# Nanobody mutations against a HicB-like antitoxin domain

The target is the HicB-like antitoxin of toxin-antitoxin system domain-containing protein from the Patescibacteria group.

Target sequence: MVISKPSQIKLSVSITKQGKRYVAYSPALDFVTSGRSETEARKRFAEGVLLFLEGLEEMGTTEEVLKSLGWERERKQWQPPKIVSHSSMSLRIPVAV

Starting nanobody, numbered sequentially along its chain: EVQLVESGGGLVQPGGSLRLSCAASGRTSSIIAVGWFRQAPGQEREFVALILGARGRTDYSDSAKGRFTISRDNAKNTVYLQMNSLKPEDTGVYFCAAIAVFSERPVYWGQGTQVTVSS

Modelled complex:
């Protein structure tokens, strides 16, 4: 690989609090990690994603796995699935009598 | 940190079945994907199957689709490869490999188990 400038990608990440832990999840990679604070969870998410992608490359499975997750290769660079929208819905949940 | 031990290989006739096991130990919580690979003498190691993520997404090589099934038992820290309708060209050493995050290495390999399909 010949690199004259850094490659960057944007990944959506959701962070939820589950008890005392903050859980970070990537829909694009089906990847999860956690930490004791939001800051730690974000840091572990960034490091974990890079290690995961490195692992796929070392196994020689990057193309197969990323394509199955909906990634597309554009000009020799993998791009995550495009995010169309982010939203929330208000739902009335049935309550037993 | 992570150790992988394969088992279940052996000699089987064409059309037969085998189930391989990949038992993980050590820092198993760092494992996020497990795959099976095989290597015949004089050939490059080739991908067979992978199971990944919290939901257990699976992916297969063309030669494995329809005949092989990868699965996992998280309680036993074990991943399986069920191989059906075996053919002589499936002969080789089968290795499992794991992608682990927050470990010294991104990938750990087992030592392999021999599968021989012959009459």
């Amino acid at each position: 690989m010949v690199i004259s400038k850094p490659s960057q990608i944007k990944l959506s990440v959701s962070i939820t609090k589950q008890g005392k832990r903050y859980v970070a999840y990537s829909p694009a990679l089906d990847f999860v990690t956690s930490g004791r604070s939001e800051t730690e969870a974000r840091k572990r998410f960034a490091e974990g994603v890079l290690l995961f992608l490195e692992g796929l490359e070392e196994m020689g499975t990057t193309e197969e796995v990323l394509k199955s997750l909906g990634w597309e290769r554009e000009r020799k660079q993998w791009q995550p699935p495009k995010i169309v929208s982010h939203s929330s819905m208000s739902l009335r949940i049935p309550v037993a009598v | 940190e992570v150790q992988l031990v394969e088992s279940g290989g052996g000699l089987v006739q064409p059309g037969g079945s085998l189930r391989l096991s990949c038992a993980a130990s050590g820092r198993t919580s760092s494992i996020i994907a497990v795959g099976w690979f095989r290597q015949a003498p004089g050939q490059e190691r080739e991908f067979v199957a992978l199971i990944l993520g919290a939901r257990g997404r699976t992916d297969y090589s063309d030669s494995a689709k329809g005949r092989f099934t990868i699965s996992r038992d998280n309680a036993k820290n074990t991943v399986y490869l069920q191989m059906n309708s075996l053919k002589p060209e499936d002969t080789g050493v089968y290795f499992c490999a794991a992608i682990a995050v927050f470990s010294e290495r991104p990938v750990y390999w087992g030592q392999g188990t021999q599968v021989t399909v012959s009459s």

Every structure and binding effect here comes from computation, so treat each as a plausible estimate that no experiment has checked.

## 1. R55Q/I99L

Problem: The binder's R55, in CDR2, grazes target Y25 and D30, while I99, in CDR3, rests against target F52, G55, L56 and M59. What does R55Q/I99L do?

Solution: The pair is predicted to be harmless but no improvement, so the starting design remains the incumbent. Q55 lies against target D30, and binder L52 reaches target L69. L99 keeps isoleucine's partners, probably because it is equally large and nonpolar.

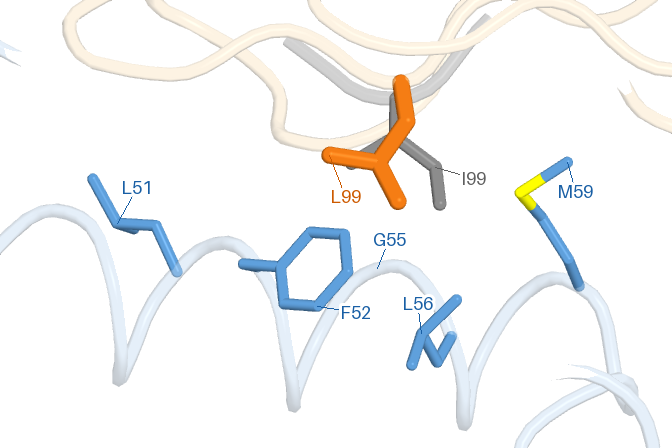
I99L beside target F52, G55, L56 and M59, with the old side chain gray, the new one orange and target residues blue. These views use one predicted model apiece and draw its polar contacts as dashes; a bond that most other predictions lack is treated as absent in the text.

## 2. A54I/I99T

Problem: A54, in CDR2, only brushes target D30, and I99 covers the nonpolar patch around target F52. How does A54I/I99T fare?

Solution: It ranks far lower and is dropped. The mutant has no reliable modelled complex. Threonine may be too small and polar for that patch, though a branched isoleucine at 54 could also be responsible.

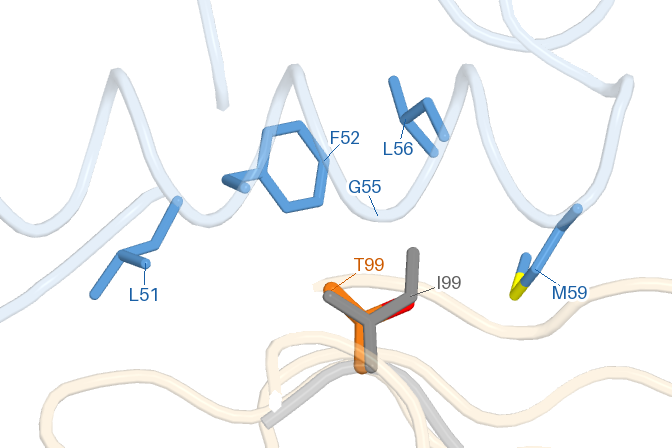
I99T with target F52, G55, L56 and M59.

## 3. R57N/F102M

Problem: R57, in CDR2, hydrogen-bonds to the backbone of target S68 and leans on target L69. F102, in CDR3, lies over target R44, E47 and G48. What follows from R57N/F102M?

Solution: Binding is predicted to weaken, and the incumbent stays. The mutant's placement is uncertain. Asparagine lacks arginine's reach and methionine lacks a flat ring, so either loss might matter.

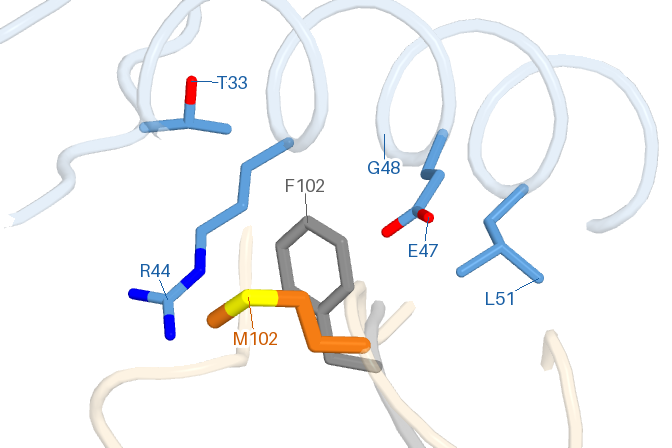
F102M near target R44, E47, G48 and L51.

## 4. L50Y/A97L

Problem: L50, in CDR2, meets target V65, and A97, in CDR3, lies just within reach of target M59. What is the effect of L50Y/A97L?

Solution: The calculation strongly disfavors it, and neither mutation is kept. No dependable binding arrangement emerges. Both side chains grow, which suggests crowding at one or both sites.

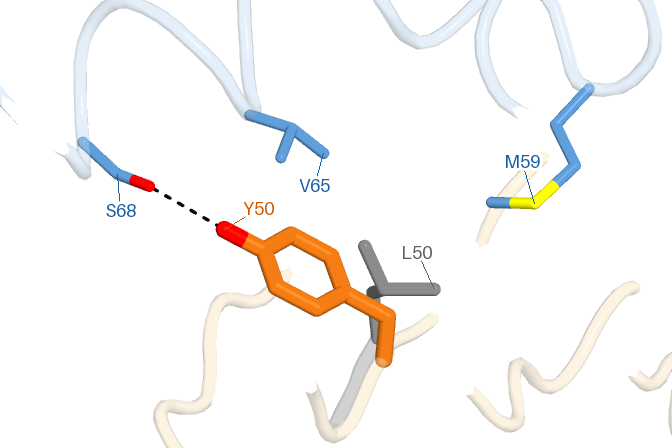
L50Y alongside target M59, V65 and S68.

## 5. A97M

Problem: The small A97 makes only glancing contact with target M59. What happens with A97M alone?

Solution: This mutant is predicted to bind much more weakly and is discarded. It too cannot be placed with confidence. As with the mutant carrying leucine here, the likely trouble is lack of room: a faint contact need not mean an empty pocket.

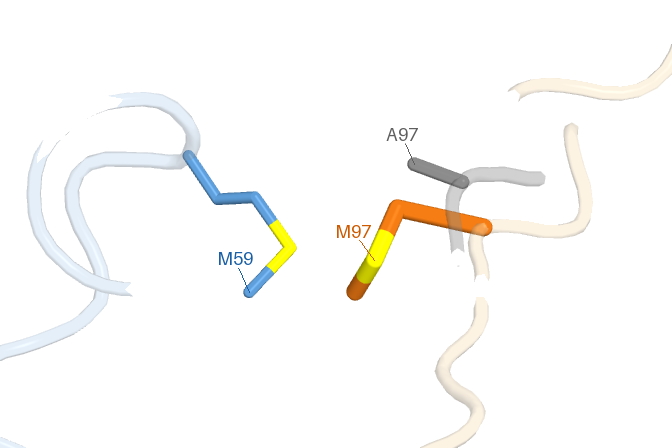
A97M next to target M59.

## 6. V107N

Problem: V107, in CDR3, sits against target G55, E58 and M59. How does V107N compare?

Solution: It ranks lower, so valine stays. N107 forms a hydrogen bond to target E58 but gives up valine's close packing. An exposed hydrogen bond competes with water and probably cannot repay the lost nonpolar contact.

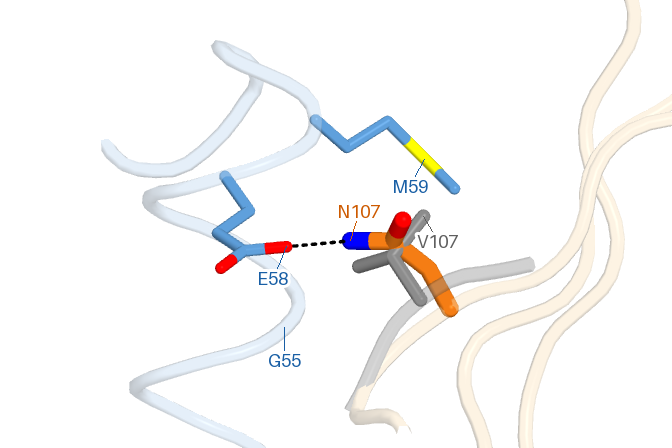
V107N facing target G55, E58 and M59.

## 7. R55A/V107W

Problem: R55 skims target Y25 and D30, and V107 fits against the helix at target G55, E58 and M59. What comes of R55A/V107W?

Solution: The pair is predicted to be very harmful and is set aside. The model finds no trustworthy fit. Tryptophan may be too bulky for valine's place, but its effect cannot be separated from the loss of arginine.

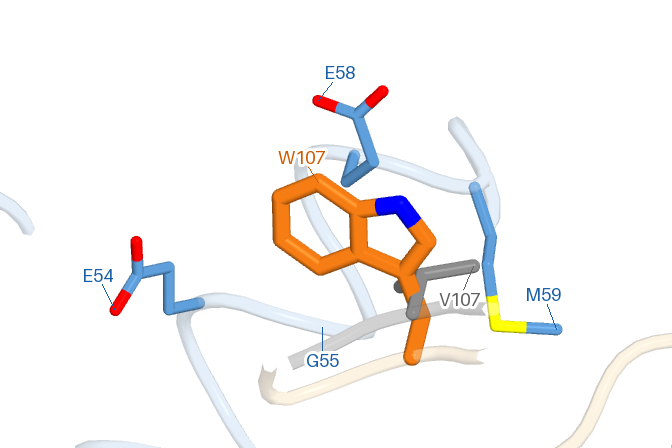
V107W with target E54, G55, E58 and M59.

## 8. A100L

Problem: A100, in CDR3, has no consistent contact with the target. What does A100L change?

Solution: The ranking is essentially unchanged, and the incumbent keeps alanine. L100 only grazes target L51, while binder R55 gains a hydrogen bond to target Y25. The added bulk seems to lie mostly outside the interface.

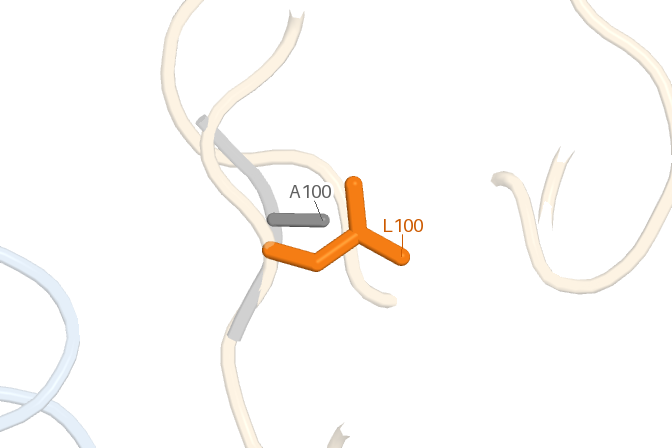
A100L, with no target residue near enough to be drawn.

## 9. I99V/F102H

Problem: I99 touches target F52, G55, L56 and M59, and F102 covers target R44, E47 and G48. Where does I99V/F102H rank?

Solution: It ranks lower and is not adopted. The shorter V99 no longer reaches target L56. H102 hydrogen-bonds to target E47 but leaves G48, and binder A54 picks up target V32. Reduced nonpolar coverage at either mutated site could explain the decline.

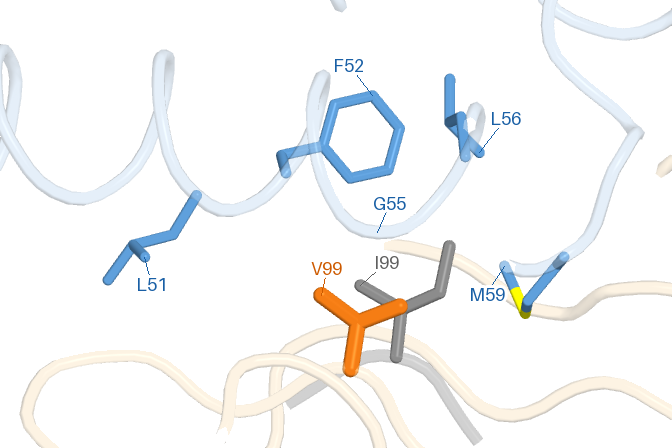
I99V beside target F52, G55, L56 and M59.

## 10. A54Y/I99L

Problem: A54 has only a faint contact with target D30, and I99 occupies the patch at target F52, G55, L56 and M59. What does A54Y/I99L bring?

Solution: The mutant is predicted to bind more tightly and becomes the incumbent. Y54 lies against target V32, and its backbone hydrogen-bonds to target D30, including a main-chain pairing. L99 retains the old contacts. The new interactions point to position 54 as the likelier source of the gain, although neither mutation is tested alone.

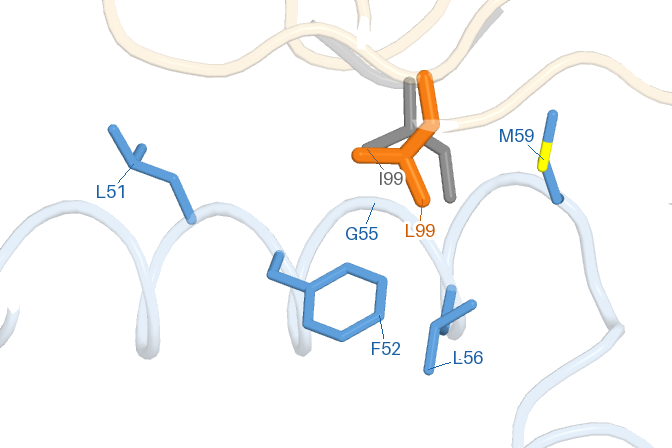
I99L among target L51, F52, G55, L56 and M59.

## 11. Y54L

Problem: Y54 now touches target V32 and bonds through its backbone to target D30. How does Y54L perform?

Solution: Leucine is predicted to weaken binding, so tyrosine stays. L54 keeps the V32 contact and some bonding to D30, but the main-chain pairing disappears. Binder R55 also leaves target D30, while V101 gains target G48. The loop's backbone fit may matter more than simply covering V32.

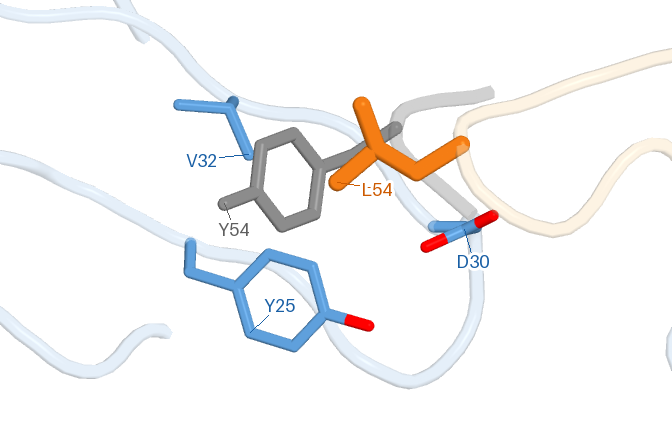
Y54L near target Y25, D30 and V32.

## 12. L99W/V107R

Problem: L99 and V107 share target G55 and M59, with L99 also touching target F52 and L56, and V107 target E58. What is the result of L99W/V107R?

Solution: It ranks far lower, leaving the incumbent in place. No credible complex is predicted. Arginine could in principle pair with target E58, but two larger side chains probably overfill this closely fitted helix surface.

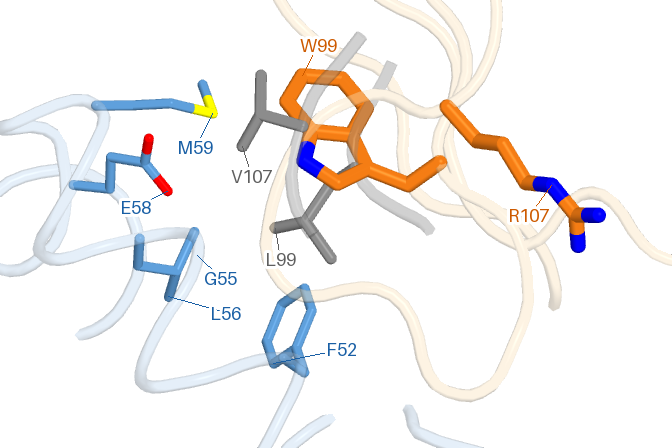
L99W and V107R with target F52, G55, L56, E58 and M59.

## 13. I32Y/Y54A

Problem: The binder's I32, in CDR1, rests on target F31 and F52, while Y54 engages target D30 and V32. What does I32Y/Y54A do?

Solution: The calculation disfavors it, and it is not carried forward. Y32 keeps both phenylalanine contacts, touches target D30 and hydrogen-bonds to the backbone of target L29, D30 and F31. A54 preserves the backbone bonds to D30 but loses target V32, and binder V101 trades target F52 for G48. The lost packing may outweigh the new bonds, though neither mutation can be singled out.

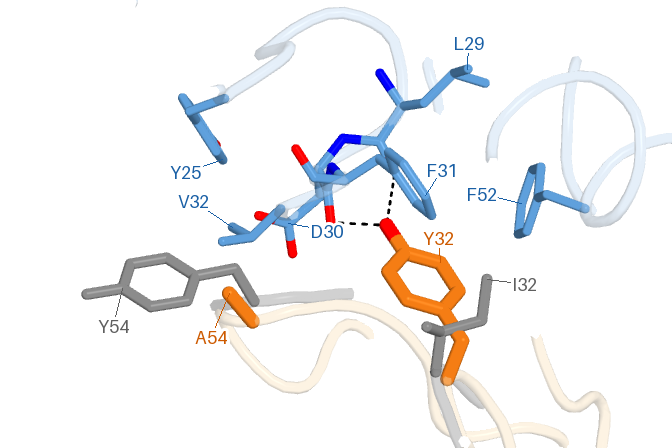
I32Y and Y54A with target L29, D30, F31, V32 and F52.

## 14. A98I

Problem: A98, in CDR3, makes marginal contact with target M59. What effect does A98I have?

Solution: It is predicted to be very harmful, so alanine remains. The mutant's position on the target is unresolved. Like its neighbor A97, this residue may have little spare room, and a branched side chain could distort the base of the loop.

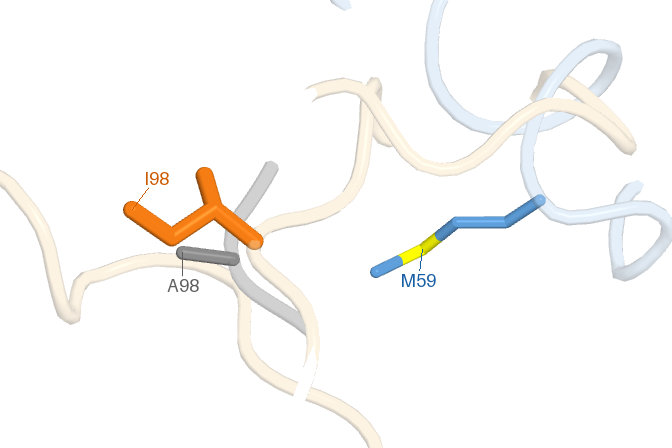
A98I near target M59, with the mutant superimposed on the incumbent's pose.

## 15. I32K

Problem: Binder I32 makes purely nonpolar contacts with target F31 and F52. How does I32K fare?

Solution: It is predicted to be helpful and becomes the incumbent. K32 keeps both contacts and adds a hydrogen bond to the backbone of target V32. Lysine probably suits this site because its slender carbon chain lies along the rings while its amino group reaches the strand. CDR2 adjusts too: L52 and Y54 settle against target D30 and R55 against target Y25, but Y54 loses its backbone bonds to D30.

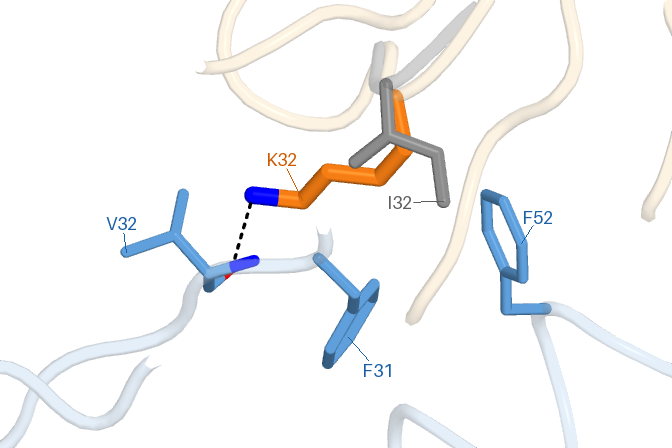
I32K with target F31, V32 and F52.

## 16. Y54G

Problem: In the incumbent, Y54 lies against target Y25, D30 and V32. What happens with Y54G?

Solution: Glycine is predicted to strengthen binding, and this mutant takes over as the incumbent. The ring's contacts vanish and binder R55 no longer packs against target D30, but G54 restores the main-chain hydrogen bond with D30. Glycine's flexibility probably lets the loop meet the strand more comfortably. This agrees with Y54L, which loses that bond and ranks lower, although glycine is tested only alongside K32.

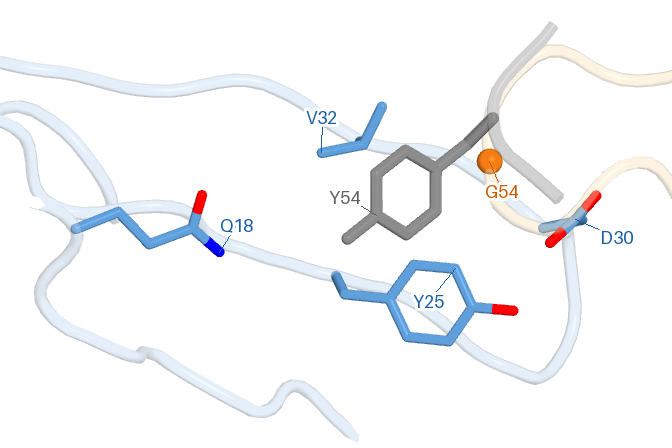
Y54G beside target Q18, Y25, D30 and V32.

## 17. A33I/V101T

Problem: Binder A33, in CDR1, lightly touches target F52, and V101, in CDR3, nestles among target F31, L51 and F52. How does A33I/V101T compare?

Solution: It is predicted to bind far more weakly, so the incumbent stands. I33 contacts target F52 and V65, T101 keeps valine's partners, and binder L50 gains target T61. However, binder L52 loses target F52, and G54 and G56 lose backbone bonds to target D30. Isoleucine may push CDR2 out of place, or threonine's hydroxyl may be costly in a nonpolar pocket.

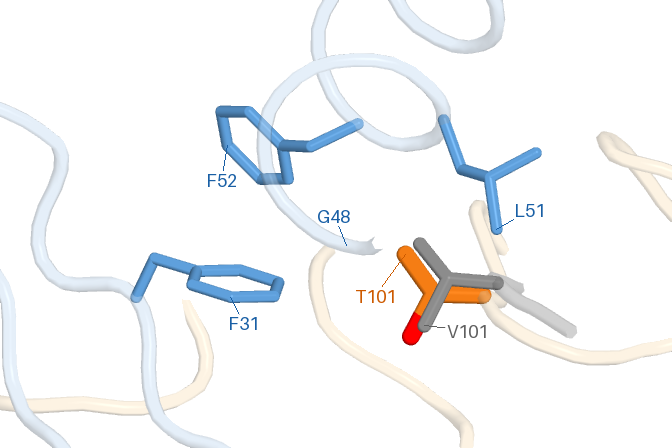
V101T among target F31, G48, L51 and F52.

## What the target wants from a binder

The best design is mutant 16, which differs from the start by I32K/A54G/I99L. It ranks far higher than the starting nanobody, and its interface is predicted with confidence.

Final sequence: EVQLVESGGGLVQPGGSLRLSCAASGRTSSIKAVGWFRQAPGQEREFVALILGGRGRTDYSDSAKGRFTISRDNAKNTVYLQMNSLKPEDTGVYFCAALAVFSERPVYWGQGTQVTVSS

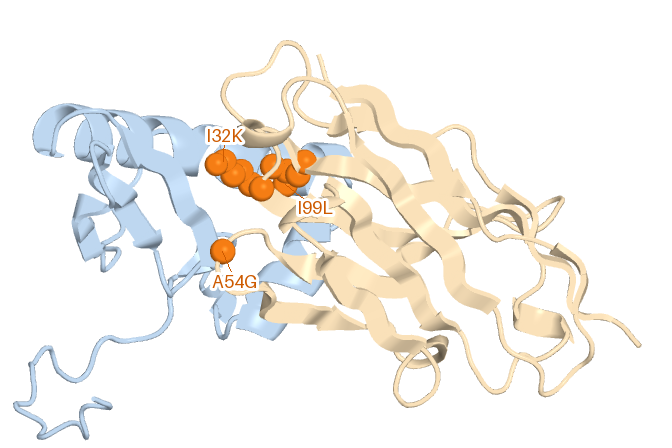
The final complex, with the target pale blue, the binder pale orange and the side chains that differ from the start as orange spheres.

The predictions favor nonpolar side chains of well-matched size along the target's helices. Leucine or isoleucine at binder position 99 covers target F52, G55 and L56, and binder V107 fits target G55, E58 and M59. Binder V101 and F102 extend this surface to target F31, L51 and G48, though they are changed only in double mutants. Binder F37, F47 and L50 contact the stretch from target M59 to V65, while L52 and R57 reach target L69.

Along the target's strand, the calculation favors hydrogen bonds involving the backbone. Lysine at binder position 32 reaches the main chain of target V32 while still covering F31 and F52. With that lysine present, glycine is preferred to tyrosine at 54, and the binder's backbone from G54 to R57 bonds to target D30.

The predictions argue against enlarging binder A97 or A98 and against trading V107's packing for a hydrogen bond. Less certainly, since the evidence comes from paired mutations, they also disfavor added bulk at 33, 50, 99 or 107 and smaller or more polar residues at 99, 101 or 102.